# An antibody Fv against flagellar FliJ

Target, the flagellar protein FliJ from Gammaproteobacteria: MSPFITDIFAAQQACLDAMRSGDVERTHTAWQRYDERIRRMPLADLLPADLRRVLVGHRALEEAASAARDKLAEQRQTMTRQQDADRAYRSSQAGTVQR

Starting Fv: VH: EVQLQQSGAELVKPGASVKLSCTASGFTVNVEVDHWVKQRPEQGLEWIGRILDFLGKPKYDPKFQGKATITADTSSNTAYLQLSSLTSEDTAVYYCARGLYLNYWGQGTTLTVSS VL: DIVLTQSQKFMSTSVGDRVSVTCKASQNVGNSLAWYQQKPGQSPKALIYSASSRNSGVPDRFTGSGSGTDFTLTISNVQSEDLAEYFCQQDHGFPLTFGGGTKLEIK

Structure prediction before any mutation:
């Protein structure tokens, strides 16, 4: 196995580990490092088996990142509903003073 | 459901160029390899090349170097095969195939090169 | 180029039979061999990848076997809808290449 492919697998694992940790800065750094490595690699020239192994790992990262984004969006929507309810409650209390 | 929809049949004159398209739908993650395959009754199936969608980098069978140009537009999930300096030898059905193992195939596009 | 030879161009069989389509590679391709079915007037359909793994939706009666240079697609309990041409394909090296095909006729 080429040492470049081994380095790609290590970078993919670092991305997965960072996402599991929930550390936003660590995740951002791991993705930047991985992106730089994947773009420098001569992927078009890899033998089909080697390319498949890299792309299977890449697809797994994309799926994990998509799932993480969906979970964060769901959490933000829940928080927004809570903030809107609190705002409405405070407004109804303030409005009873007028008229 | 995964589907590959190819552009319609083409009738062209020798010396012209043509650009065939293949649009994909039903994929959950957009990290794929697009292949192009030529089929003639007497010559069977011939792999033309592939492109890595997210990097835009093609790889060709040397026999098609200079004849074929493969490109992709990731925003529309569409791969393209351009064939230049057409001759009667280019008359064939052209398939797009997608996936790590050429798992999904389009319906094919018939190209006829006739004077 | 890696040449894939399917020595039988035509095969004839009956419903319920077992038939074997062979593919010989000009060099060792490990398990990097796939099988495709092409029915008359249709595009190829992926049957087998990695020598023996079935694609989604492929019936159990299609079995891939072999490694290295000698590969077999076995169709047990042949059905009338199996009337097709069968191609092997290697992705061990560039360019990707296909076998010449085997046309299966059902009596």
């Amino acid at each position: 196995m080429s040492p470049f492919i081994t380095d790609i697998f290590a970078a993919q694992q670092a991305c997965l580990d960072a996402m599991r940790s929930g550390d936003v800065e660590r995740t951002h750094t791991a993705w930047q490092r991985y992106d730089e490595r994947i773009r420098r690699m001569p992927l078009a020239d890899l033998l089909p088996a080697d390319l498949r192994r890299v792309l299977v790992g890449h697809r797994a990262l994309e799926e994990a990142a998509s799932a993480a984004r969906d979970k964060l969006a769901e959490q933000r929507q829940t928080m927004t509903r809570q903030q809107d309810a609190d705002r409405a409650y405070r407004s109804s209390q303030a409005g009873t003073v007028q008229r | 459901e995964v589907q590959l929809q190819q552009s319609g049949a083409e009738l062209v004159k020798p010396g012209a160029s043509v650009k065939l398209s293949c649009t994909a739908s039903g994929f959950t993650v957009n990290v794929e390899v697009d292949h192009w395959v030529k089929q003639r009754p007497e010559q069977g199936l011939e792999w033309i090349g592939r492109i890595l969608d997210f990097l835009g980098k093609p790889k060709y069978d040397p026999k098609f170097q200079g004849k074929a140009t493969i490109t992709a537009d990731t925003s529309s999930n569409t791969a393209y095969l351009q064939l230049s300096s057409l001759t009667s030898e280019d008359t064939a059905v052209y398939y797009c195939a997608r996936g790590l193992y050429l798992n999904y195939w389009g319906q094919g596009t018939t190209l006829t090169v006739s004077s | 180029d890696i040449v894939l030879t399917q020595s039988q161009k035509f095969m004839s069989t009956s419903v319920g039979d077992r038939v074997s389509v062979t593919c010989k590679a000009s060099q060792n391709v490990g398990n990097s061999l796939a099988w495709y079915q092409q029915k008359p007037g249709q595009s190829p359909k992926a049957l087998i990848y990695s020598a023996s793994s079935r694609n989604s939706g492929v019936p159990d009666r299609f079995t891939g076997s072999g490694s290295g240079t000698d590969f077999t697609l076995t169709i047990s309990n042949v059905q009338s809808e199996d009337l097709a041409e069968y191609f092997c394909q290697q992705d061990h090296g560039f360019p990707l290449t296909f076998g010449g095909g085997t046309k299966l006729e059902i009596k």

The site ran from I38 to E63 of FliJ, taking in helical segments and the loop residues M41, L46 and L47. It offered nonpolar side chains such as L43, P48, L51 and L55 alongside the charged R52, R59, E62 and E63. In the starting Fv, CDR-H1 lay against H58 to E63, CDR-H2 reached from R39 to L55, CDR-H3 met R52 and L55, and CDR-L3 touched L46, P48 and R52.

Antibody residues carry a VH or VL prefix and are numbered sequentially along each chain, while unprefixed residues belong to FliJ. All structures and binding changes here are a model's predictions, not experimental observations. Each design was built on the best one so far, called the working design, and compared with it.

## The contacts around A44 and P48

The first design, VH K59F with VL F94V, was level with the starting Fv by the score. VH K59 had formed a salt bridge with D45, whereas the phenylalanine rested on L43 and A44. At VL 94, valine kept the contact with P48 but lost L46. New nonpolar packing may have offset the losses, though the two changes were not tested separately. Neither was kept.

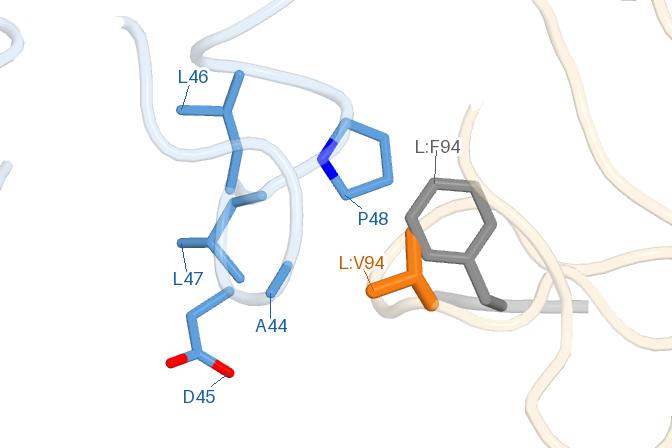
VL F94V near L46 and P48, with the old side chain in gray, the new one in orange and target residues in blue. The close-ups each come from a single predicted structure, whose polar contacts are dashed; the text counts only contacts that most of the models share.

VL F94I/L96V was predicted to diminish binding. VL F94 had covered L46 and P48, and VL L96 had only grazed P48. The variant could not be placed reliably on the target, so its contacts offered no explanation. Shrinking both residues may have left too little surface against P48, and the pair was discarded.

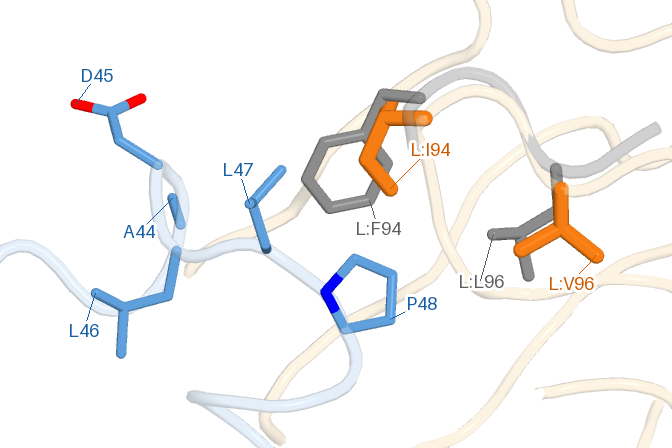
VL F94I/L96V beside target residues A44 to P48.

## Across the leucines and their charged neighbours

With VH V31P, the modelled interaction was about as strong as before. Valine had leaned on H58 and E62, while proline made no lasting contact. Elsewhere, VH K57 gained a hydrogen bond to the M41 backbone and VH K59 settled against A44, which perhaps compensated. The working design kept its valine.

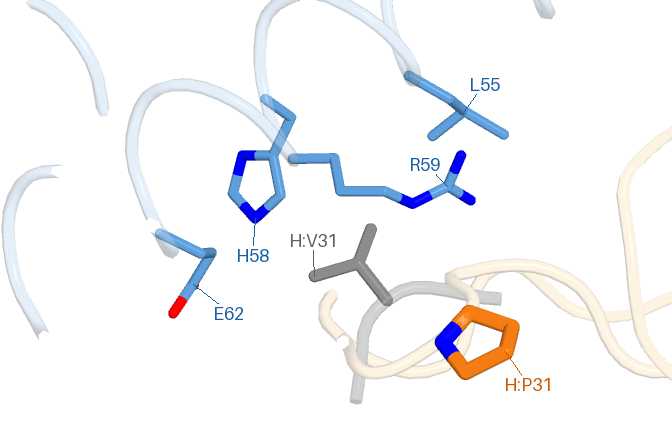
VH V31P with L55, H58, R59 and E62.

VH L52E was inferior by the score and was dropped. The leucine had sat against L43 and L51, and the glutamate variant gave no trustworthy pose. A carboxylate is costly to remove from water, and two leucines would offer it nothing in return, which was a plausible reason for the decline.

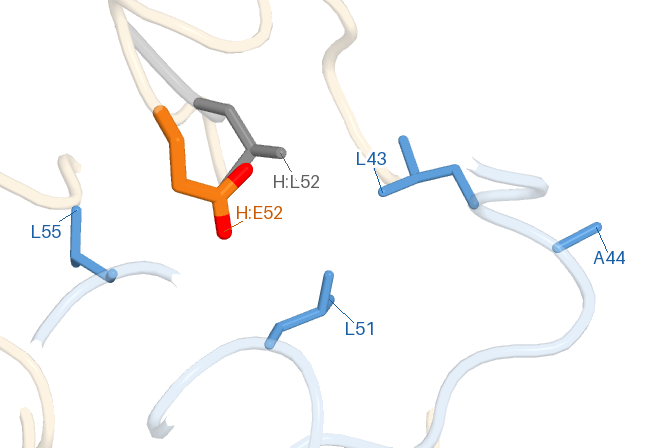
VH L52E among L43, A44, L51 and L55.

VH Y101D left predicted binding essentially unchanged. Tyrosine had both lain against R52 and hydrogen-bonded to it, and aspartate replaced these contacts with a salt bridge. VH L100 exchanged L55 for L51, and VH L52 picked up A44. R52 seemed to accept either an aromatic or an acidic partner here, and the tyrosine stayed.

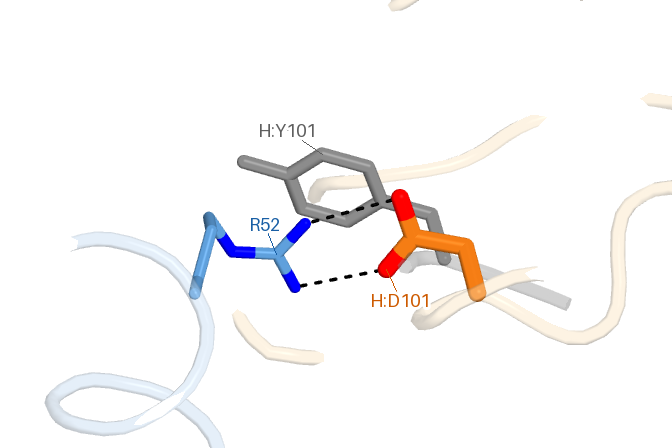
VH Y101D next to R52.

The modelled interaction got weaker with VL S32I. This CDR-L1 serine had made only a glancing contact with R52, and the variant's pose was too uncertain to interpret. A bulkier, nonpolar side chain might have crowded an arginine already engaged by VH Y101 and VL D91. Serine was retained.

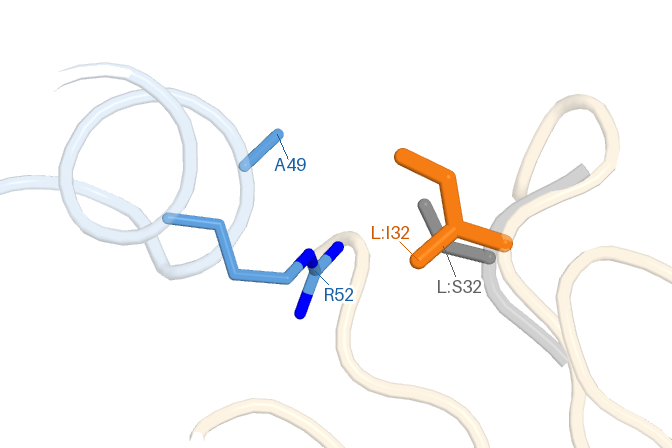
VL S32I near A49 and R52, with the variant laid onto the earlier design's pose.

VH K57S came out about even by the score. Lysine had brushed R39, M41 and A44, and the shorter serine brushed only A44. Such light contacts apparently contributed little, and the change was not adopted.

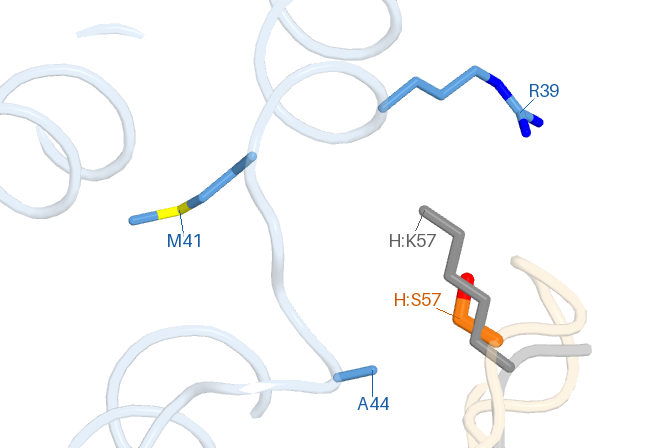
VH K57S with R39, M41 and A44.

VH L52F was predicted to diminish binding. The leucine's fit against L43 and L51 gave way to a complex that could not be modelled with confidence. Phenylalanine preserved the nonpolar character, so its size or flat shape was the likelier problem. The starting Fv remained the working design.

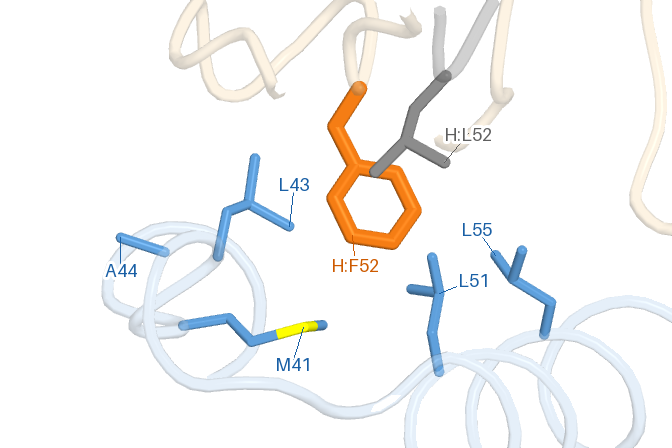
VH L52F among M41, L43, A44, L51 and L55.

## CDR-H1 and CDR-H3 along R52 to E63

VH V31A was superior by the score and became the working design. Alanine kept valine's contact with H58, gave up the packing on E62, and formed a backbone hydrogen bond to R59. VH V29 also gained contact with R59, and VH L52 with A44. The smaller side chain probably let the loop's main chain approach the helix. Proline, with its rigid ring and no amide hydrogen, had not made this bond.

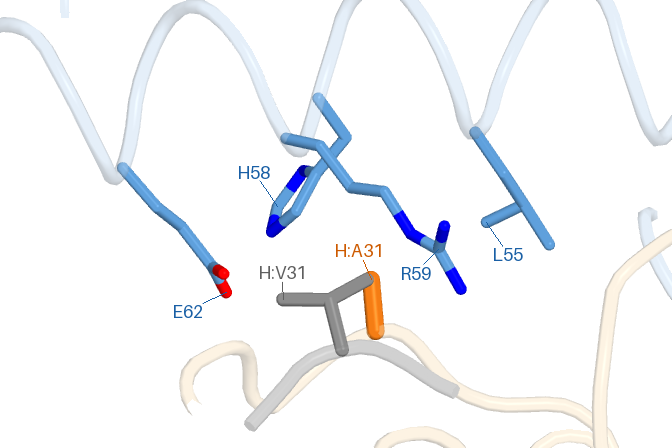
VH V31A with L55, H58, R59 and E62.

Adding VH N30T made the modelled interaction stronger. Asparagine had bonded to E62 through its backbone alone. Threonine preserved that bond and added a side-chain hydrogen bond to the same glutamate. Its short reach seemed to put a hydroxyl where the carboxylate could use it, and the change was carried forward.

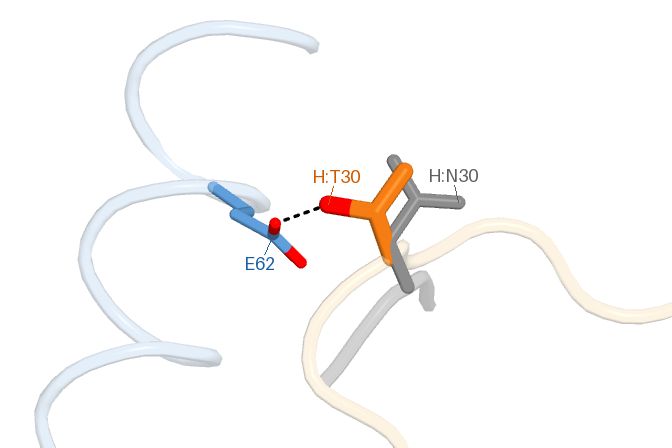
VH N30T next to E62.

VH L100V with VL F94M was far inferior by the score. VH L100 had spanned R52, L55 and R59, but valine reached only R52. VL F94, by then resting on L46, L47 and P48, gave way to a methionine that merely skimmed L46. VH Y101 also lost its hydrogen bond to R52, although VH K59 gained contact with A44. Thinner packing in two places probably explained the large drop, but the share of each change was unknown. Both were rejected.

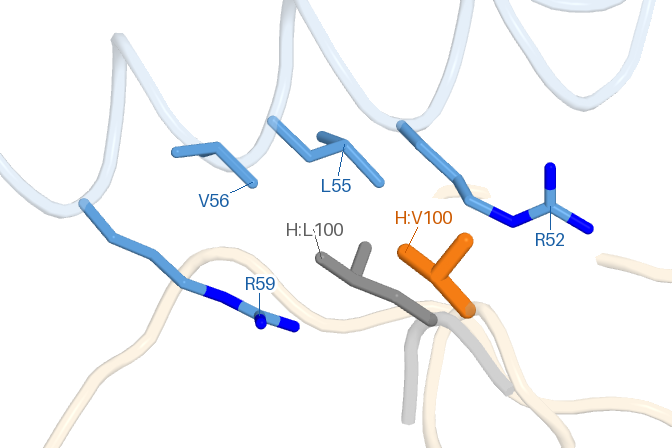
VH L100V with R52, L55, V56 and R59.

VH V29Y was predicted to boost binding. In the working design, valine touched only R59, whereas tyrosine extended over R59, E62 and E63 and hydrogen-bonded to E63. VH A31 gained a backbone hydrogen bond to E62, while VH F54 lost I38. Tyrosine appeared well suited to this charged surface, since its ring can lie on the carbon stems of long side chains while its hydroxyl meets a carboxylate. It joined the working design.

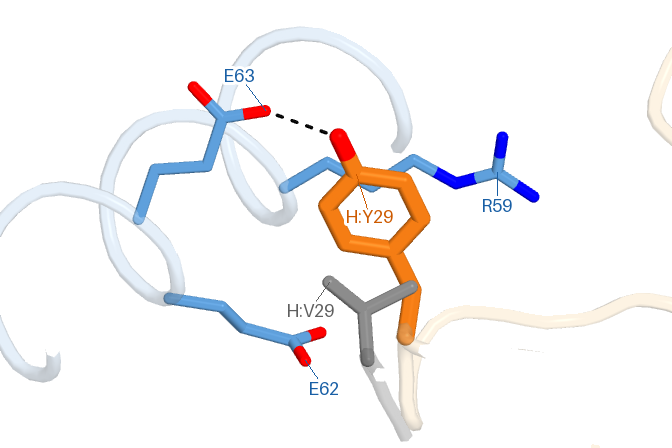
VH V29Y with R59, E62 and E63.

The modelled interaction got much weaker with VH Y29H/V33G. Histidine kept all of tyrosine's partners and added a hydrogen bond to R59, so its own contacts did not explain the result. VH V33 had lightly touched L51 and L55, and glycine held no stable contact. VH A31 lost its backbone bonds to R59 and E62, and VH R50 lost one to the L46 backbone, though VH F54 regained I38. Glycine may have loosened CDR-H1, but neither change was tested alone, and neither was kept.

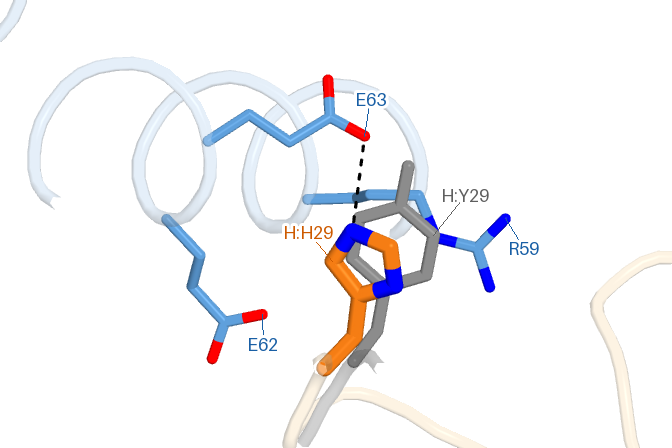
VH Y29H with R59, E62 and E63.

## CDR-H2 and CDR-L3 along I38 to L51

VH K57R made no appreciable difference to predicted binding. The lysine by now hydrogen-bonded to the R39 backbone. Arginine did the same, added a bond to the M41 backbone and lay against L43. However, VH R50 lost its bonds to the A44 and L46 backbones, and VH L55 lost L43. The gains and losses seemed to cancel, so lysine stayed.

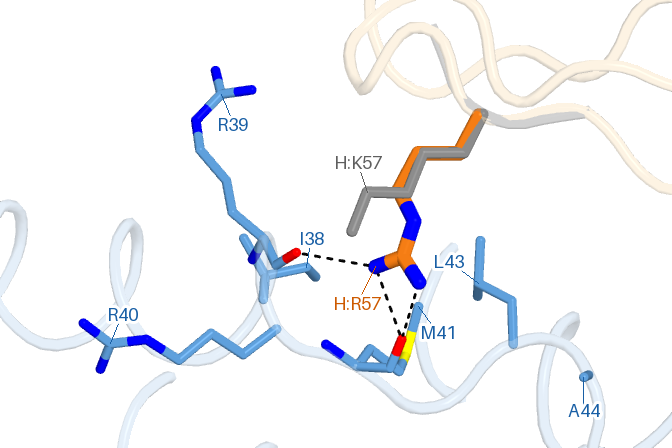
VH K57R beside target residues I38 to A44.

VH L52V with VL F94Y was superior by the score, and both changes were kept. Valine held L43 and L51 while releasing A44, and tyrosine held L47 and P48 while releasing L46. Around them, VH F54 gained I38 and VH K57 gained L43. VH K59 traded its D45 salt bridge for a hydrogen bond to the A44 backbone, and VH R50 lost its bonds to the A44 and L46 backbones. A smaller residue at VH 52 may have let CDR-H2 settle differently, consistent with the poor showing of phenylalanine there, but the benefit could be assigned only to the pair.

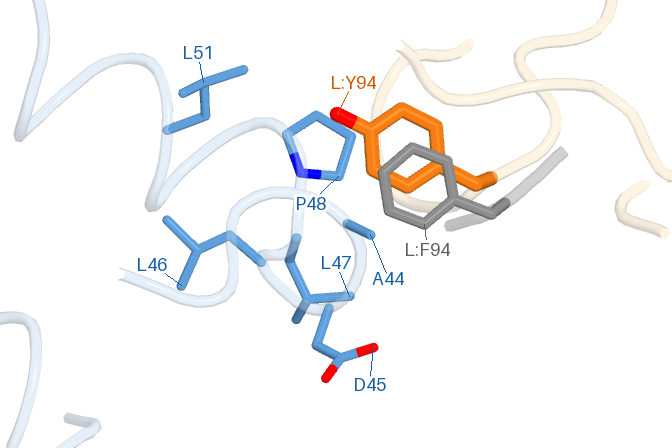
VL F94Y with target residues A44 to P48 and L51.

## The interface as a whole

The best design carried VH V29Y/N30T/V31A/L52V and VL F94Y. It was far superior to the starting Fv by the score, and its interface was predicted with confidence.

Final Fv: VH: EVQLQQSGAELVKPGASVKLSCTASGFTYTAEVDHWVKQRPEQGLEWIGRIVDFLGKPKYDPKFQGKATITADTSSNTAYLQLSSLTSEDTAVYYCARGLYLNYWGQGTTLTVSS VL: DIVLTQSQKFMSTSVGDRVSVTCKASQNVGNSLAWYQQKPGQSPKALIYSASSRNSGVPDRFTGSGSGTDFTLTISNVQSEDLAEYFCQQDHGYPLTFGGGTKLEIK

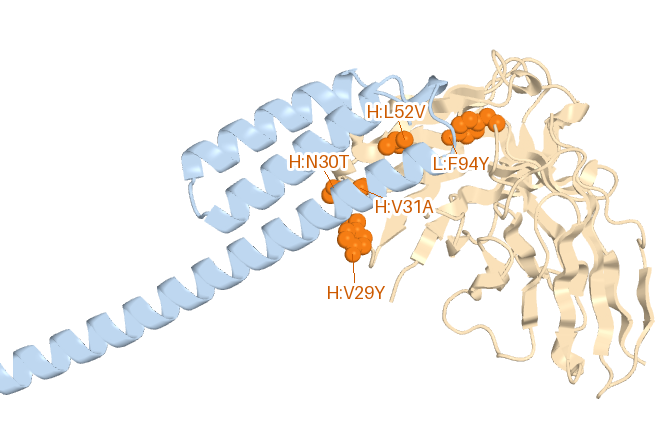
The final complex, with FliJ in pale blue, the Fv in pale orange and side chains that differ from the start as orange spheres.

Along H58 to E63, the predictions favored a closely fitted CDR-H1: tyrosine at VH 29 to cover R59 and bond to E63, threonine at VH 30 to bond to E62, and a small alanine at VH 31 that left the backbone free to bond. VH E32 supplied a salt bridge to R59.

On the nonpolar surface, they favored a modest aliphatic residue at VH 52 against L43 and L51, and an aromatic ring at VL 94 over L47 and P48, although the evidence for VL 94 came entirely from paired changes. VH F54 and VH L55 covered I38 and its surroundings, and VH L100 spanned R52, L55 and R59. R52 was also held by the acidic VL D91 and by VH 101, where tyrosine and aspartate scored alike. VH 57 tolerated both shorter and longer polar side chains.

The predictions argued against an acidic or aromatic residue at VH 52 and against isoleucine at VL 32. Shortening VL L96 or VH L100, or placing glycine at VH 33, also warranted caution, though each was seen only alongside another change.